Recognition of an acyl-CoA hydrolase by a minibinder

A tryptophan on a β-strand of a bacterial acyl-CoA hydrolase marks a surface where phenylalanines and isoleucines lie among charged side chains. This surface was the target of a 76-residue helical minibinder. All structures and changes in binding were computed, and none was checked by experiment.

Target sequence: MTEVKGKTANESRVFKTSRVFPTDLNDHNTLFGGKILAEMDMVASISASRHSRKECVTASMDWVDFLHPVRSSDCVSYESFVIWTGRTSMEVFVKVVAEDLISGEKRIAATSFVTFVALSKENNPVPVPRVTCRTASYT

Starting binder: NKREEALKKLFELLKKFGLAQEIPVVEQFLKRFKKRNMEPNLFIDIIELLFNSPEGTVTDEEFKEIAKAIEEIIEQ

In silico complex, binder last:
């Protein structure tokens, strides 16, 4: 029986960039927080599946910080990667950056840590690879 | 208190390199380091990804300074 080999955080890294669509704006002409949360979850789930090579379900979203509003004039970039693993679970960091397409100004719009559980085809939790270090040390 | 002084040094470096917006993010990562009892080398590797993105990257020299400051915090 082969052991599950570890993976680096970089191996799970995901990027997504999109425009802001008018149908996703709230009454204050900013992107709905619920839409941002949905996109963060979707992007993070890809990181979780890249790491585990399994279907994953969201267990929780922790420490959601909405730092700056996202406006209709912005493009929005999402970045995620797995930072920690339990036996069957993965914690994925997600960062959302808004860029004003006219001025070029960038702001961190939101961050979160999302927890996923890897599942077998029978919907049972299964072990995931450990997150491992690729660097020796910094001095 | 040494930890608080090390944190102040880290935050001043982040401000110096135009990374003031990253301070709240780094604080969250430091909490996760402690909560998860992460290996120091793994944590530094993960922090490198935070600062090395297509949207904007620190120079290798800037990251070396940041990493040294973080090591002072996490090695205590």
């Amino acid at each position: 029986m082969t052991e599950v080999k570890g993976k680096t955080a970089n191996e799970s890294r995901v990027f997504k960039t999109s425009r802001v669509f008018p149908t996703d704006l709230n009454d204050h002409n900013t992107l709905f927080g619920g839409k941002i949360l949905a996109e963060m979850d979707m992007v993070a789930s890809i990181s979780a599946s890249r790491h585990s090579r399994k279907e994953c379900v969201t267990a929780s979203m922790d420490w959601v910080d909405f730092l700056h509003p996202v406006r209709s004039s912005d493009c929005v970039s999402y970045e995620s990667f797995v930072i920690w693993t339990g036996r069957t679970s993965m914690e994925v960091f997600v960062k959302v950056v808004a860029e004003d397409l006219i001025s070029g100004e960038k702001r961190i719009a939101a961050t979160s840590f999302v927890t996923f559980v890897a599942l077998s085809k029978e919907n049972n939790p299964v072990p995931v690879p450990r997150v491992t270090c690729r660097t020796a040390s910094y001095t | 208190n040494k930890r608080e002084e090390a944190l102040k040094k880290l935050f001043e470096l982040l401000k110096k390199f135009g990374l003031a917006q990253e301070i709240p993010v780094v604080e969250q990562f430091l909490k996760r380091f402690k909560k998860r009892n992460m290996e120091p080398n793994l944590f530094i590797d993960i922090i490198e990804l935070l600062f090395n993105s297509p949207e904007g990257t620190v120079t290798d020299e800037e990251f070396k300074e940041i990493a040294k400051a973080i090591e002072e915090i996490i090695e205590q």

The binder met the target mainly through its second and third helices. Each trial modified the best design so far, called the reference, and substitutions were carried forward only where stated.

The first trial made Glu71Ile in helix 4, where the glutamate grazed target Ser137. The variant was predicted to match the reference in binding. The isoleucine rested on target Tyr138, a peripheral contact that apparently added little.

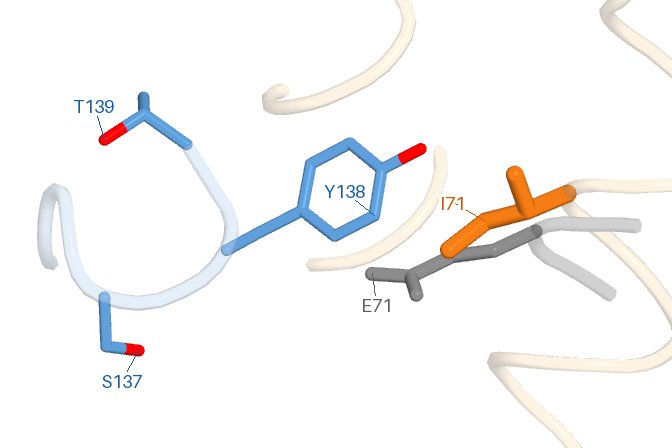
Glu71Ile, with the old side chain gray, the new one orange, and target Ser137, Tyr138 and Thr139 blue. Each close-up shows one of several predicted models, with close polar atoms joined by dashes; a bond that most other predictions lack is treated as absent in the text.

Phe63Trp, also in helix 4, replaced a residue with no lasting target contact. Taken on its own, it appeared to favor binding in the predictions, and it was carried forward. The tryptophan made no steady contact either, but binder Phe29 now reached target Phe81, and binder Ile46 reached target Val131. The larger ring may have acted indirectly, by adjusting how the helices sat.

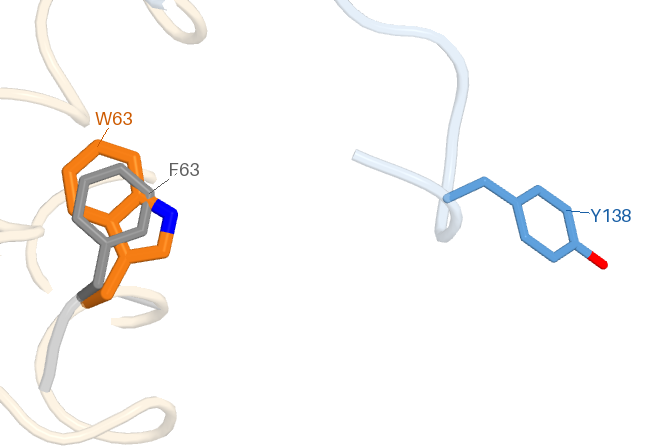
Phe63Trp, shown with target Tyr138.

Ile46Tyr and Asn52Glu came together. The helix 3 isoleucine had lain against target Ile83 and Val131, and the loop asparagine had made a backbone hydrogen bond to target Arg13. The variant showed greatly reduced predicted binding. The tyrosine added contacts with target Ala9, Phe81 and the Ile83 backbone, and the glutamate paired with target Arg13 and Arg134, but binder Gln21 lost its hold on target Lys106 and Ile108. The bulky ring may have shifted the binder, although neither substitution was tested alone.

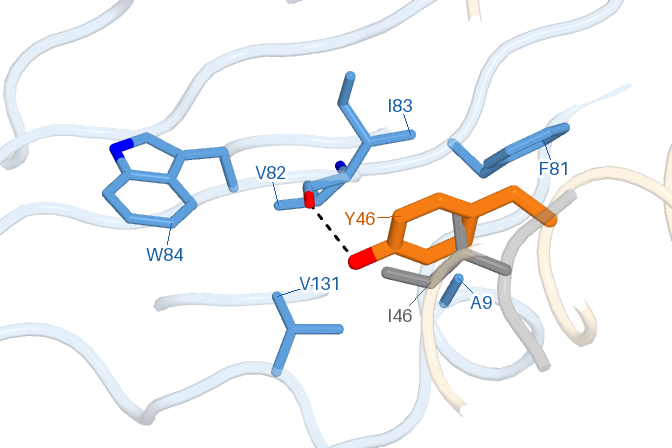
Ile46Tyr among target Ala9, Phe81, Ile83 and Val131.

Val25Ile and Glu55Asp altered a helix 2 contact with target Phe93 and a loop salt bridge to target Lys106. When modelled, this binder performed like the reference. The isoleucine also reached target Ile108 and Thr111, and the aspartate kept the bridge, so both seemed to preserve the existing chemistry.

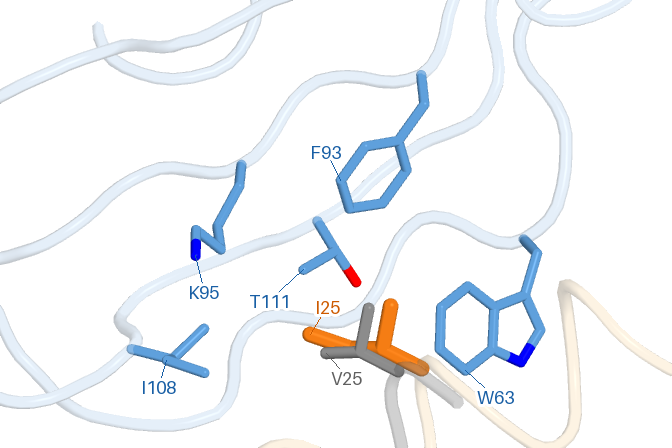
Val25Ile with target Phe93, Ile108 and Thr111.

Met38Val changed a loop residue that brushed target Ile83 and Trp84. This binder was predicted to underperform the reference. The valine settled against Trp84 and binder Phe33 met Ile83, while binder Arg32 lost its packing with target Glu91. These contacts did not clearly explain the decline.

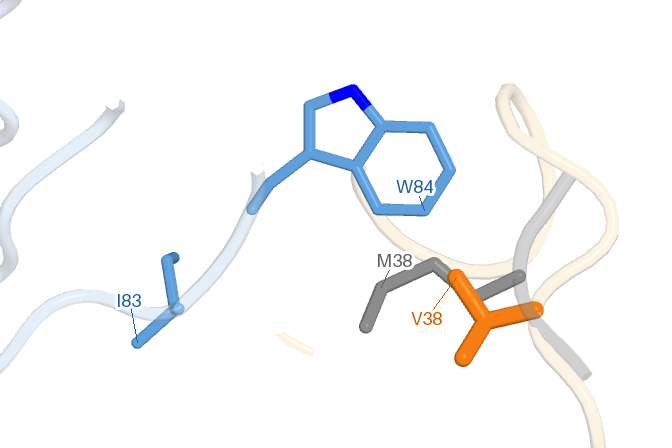
Met38Val beside target Ile83 and Trp84.

Arg36His was combined with Asp45Glu. In helix 2, the arginine had leaned on target Trp84 and paired with Glu91; in helix 3, the aspartate had touched target Cys133 and Arg134 and hydrogen-bonded to the latter's backbone. Together the substitutions were predicted to favor binding, and both entered the reference. The histidine stayed against Trp84 and hydrogen-bonded to it and to Glu91, while the glutamate added a salt bridge to Arg134. Better polar pairing at either position could have accounted for the gain.

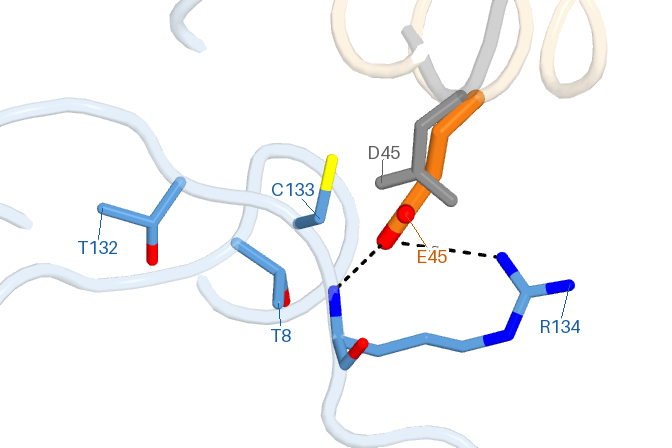
Asp45Glu with target Thr132, Cys133 and Arg134.

Glu22Tyr replaced the helix 2 residue that formed a salt bridge with target Lys95. The variant showed essentially unchanged computed binding. The ring lay on target Ile108, perhaps compensating for the lost charge pair.

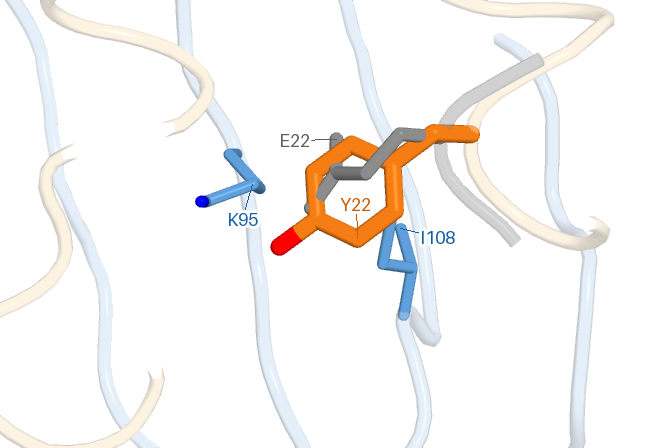
Glu22Tyr near target Lys95 and Ile108.

Gln28Arg lengthened a helix 2 side chain that rested on target Phe113. In the calculation, the binder performed like the reference. The arginine formed salt bridges with target Asp62 and Asp65 and hydrogen bonds with target Thr111 and the Trp63 backbone. The cost of desolvating and ordering it may have cancelled these gains.

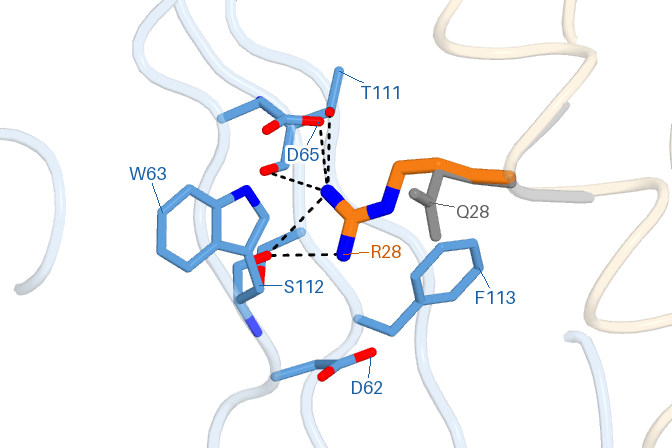
Gln28Arg with target Asp62, Trp63, Asp65, Thr111 and Phe113.

Arg32Tyr changed a helix 2 residue that bridged target Asp62 and Glu91 while lying across Ile83 and Phe113. This binder was predicted to fall far below the reference. The tyrosine packed against target Trp63, Ile83, Glu91 and Phe113 but made no salt bridge, suggesting that packing could not replace a positive charge beside these carboxylates.

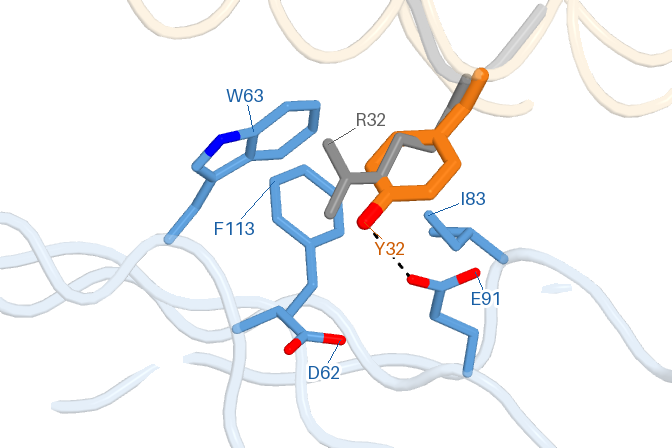
Arg32Tyr among target Asp62, Trp63, Ile83, Glu91 and Phe113.

Gln28Arg was next paired with Glu55Asp, at positions that met target Phe113 and Lys106, respectively. The pair appeared neutral for predicted binding. The arginine again reached target Asp62 and Asp65, and the aspartate held Lys106, consistent with their earlier trials.

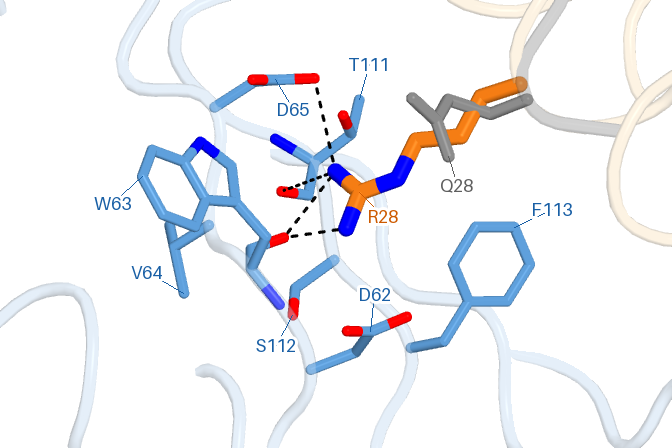
Gln28Arg beside target Asp62, Trp63, Asp65 and Phe113.

Gln28Arg with Arg32Lys altered neighbors on target Phe113, the second of which also paired with target Asp62 and Glu91. The variant showed about the same modelled binding. The lysine retained those bridges and the arginine paired with target Asp65, suggesting that either cation could serve at binder position 32.

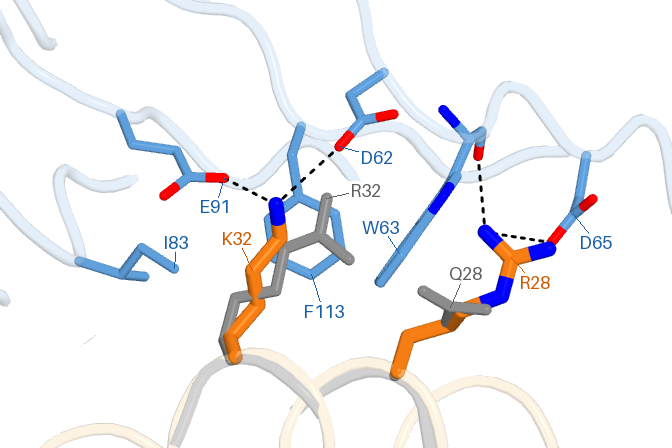
Arg32Lys and Gln28Arg with target Asp62, Asp65, Glu91 and Phe113.

Glu22Arg and Leu42Phe replaced the partner of target Lys95 and a helix 3 leucine that lay along target Val131, Thr132 and Cys133. As modelled, the binder underperformed the reference. The arginine only grazed target Ile108, the phenylalanine added target Trp84, and binder Glu55 lost its bridge to target Lys106. Repulsion near Lys95 or crowding by the ring might have been responsible, but the trial did not separate them.

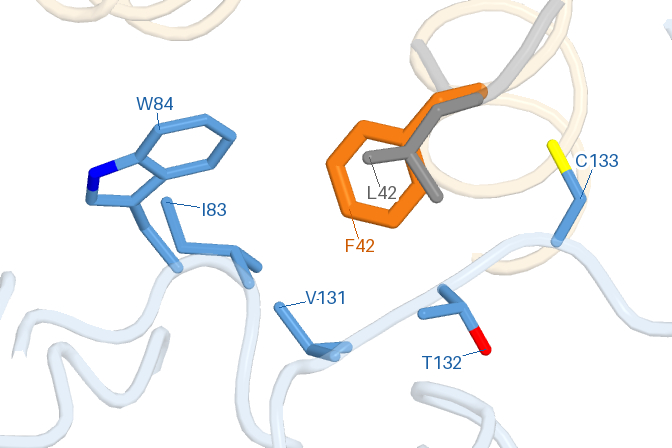
Leu42Phe with target Trp84, Val131, Thr132 and Cys133.

Arg32Lys was then made alone, at the residue bridging target Asp62 and Glu91. The resulting binder was expected to match the reference. The lysine kept the Glu91 bridge and the contacts with target Ile83 and Phe113, so the Asp62 bridge seemed dispensable.

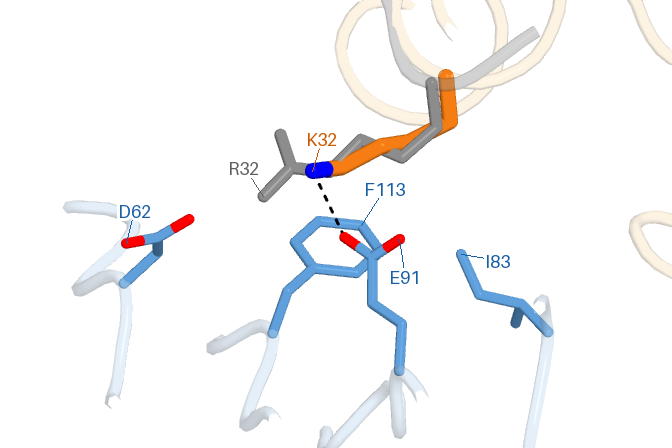
Arg32Lys among target Asp62, Ile83, Glu91 and Phe113.

Glu22Phe again replaced the partner of target Lys95. By itself, it appeared neutral for computed binding. Like tyrosine, the phenylalanine lay on target Ile108, probably trading a charge pair for a comparable nonpolar contact.

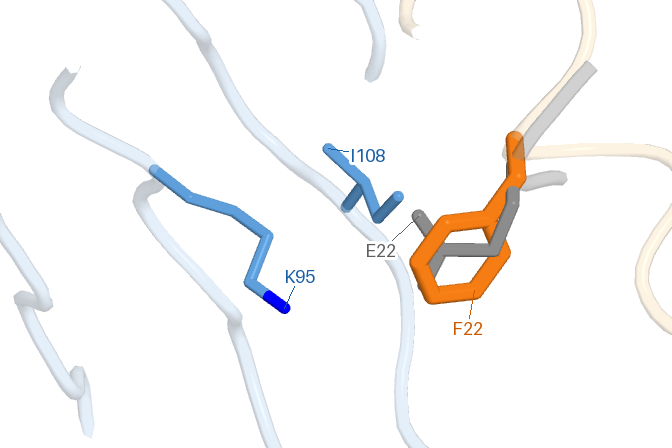
Glu22Phe near target Lys95 and Ile108.

Val25Ile and Glu45Asp changed the residues that touched target Phe93 and paired with target Arg134. The variant showed about unchanged predicted binding. The isoleucine again added target Ile108 and Thr111, and the aspartate kept the salt bridge. This hinted that Arg36His had mattered more in the earlier paired gain, although it was never isolated.

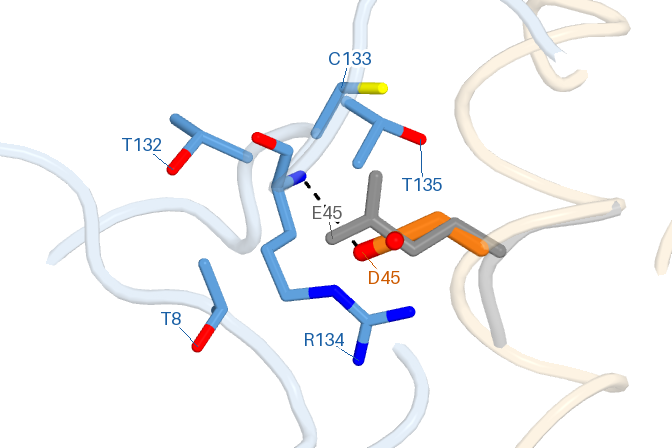
Glu45Asp with target Thr132, Cys133 and Arg134.

Leu50Ile reshaped a helix 3 side chain that rested on target Phe93. In the prediction, the binder performed like the reference. The isoleucine left Phe93 and only skimmed target Lys95, suggesting that the leucine's contact was not essential.

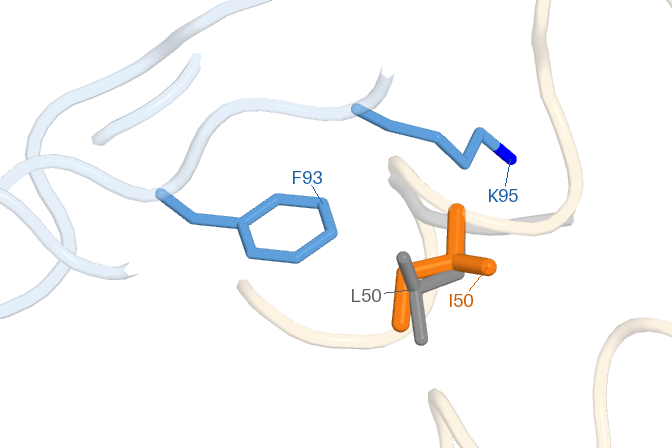
Leu50Ile beside target Phe93 and Lys95.

The best design overall carried Arg36His, Asp45Glu and Phe63Trp and was predicted to bind better than the start, with a confidently modelled interface.

Final binder: NKREEALKKLFELLKKFGLAQEIPVVEQFLKRFKKHNMEPNLFIEIIELLFNSPEGTVTDEEWKEIAKAIEEIIEQ

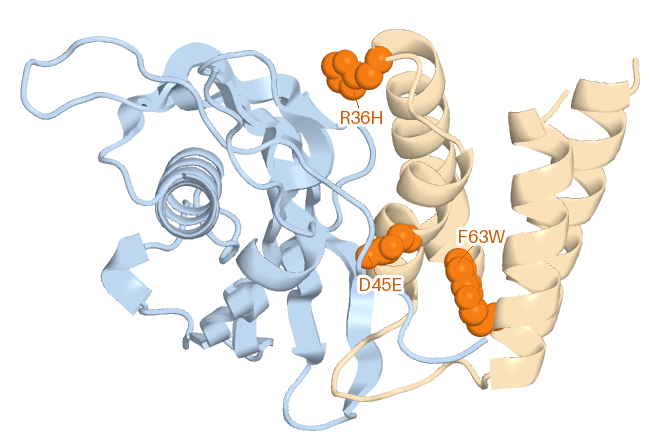
The final complex, with the target pale blue, the binder pale orange, and the side chains from Arg36His, Asp45Glu and Phe63Trp as orange spheres.

For this target, the predictions favored a nonpolar center, with binder Val25, Phe29, Ile46 and Leu49 covering target Phe81, Ile83, Phe93 and Phe113, and binder Leu42 along the target's Val131 loop. Around it they favored arginine or lysine at binder position 32 facing target Glu91, histidine at 36 beside target Trp84 together with an acid at 45 facing target Arg134, and binder Gln21 bonded to the target backbone. Tryptophan was preferred to phenylalanine at binder position 63, outside the direct interface. Extra contacts from binder positions 25, 28 and 71 brought no clear benefit. The predictions argued most strongly against tyrosine at 32 and the pairing of Ile46Tyr with Asn52Glu, and also against valine at 38 and the pairing of Glu22Arg with Leu42Phe.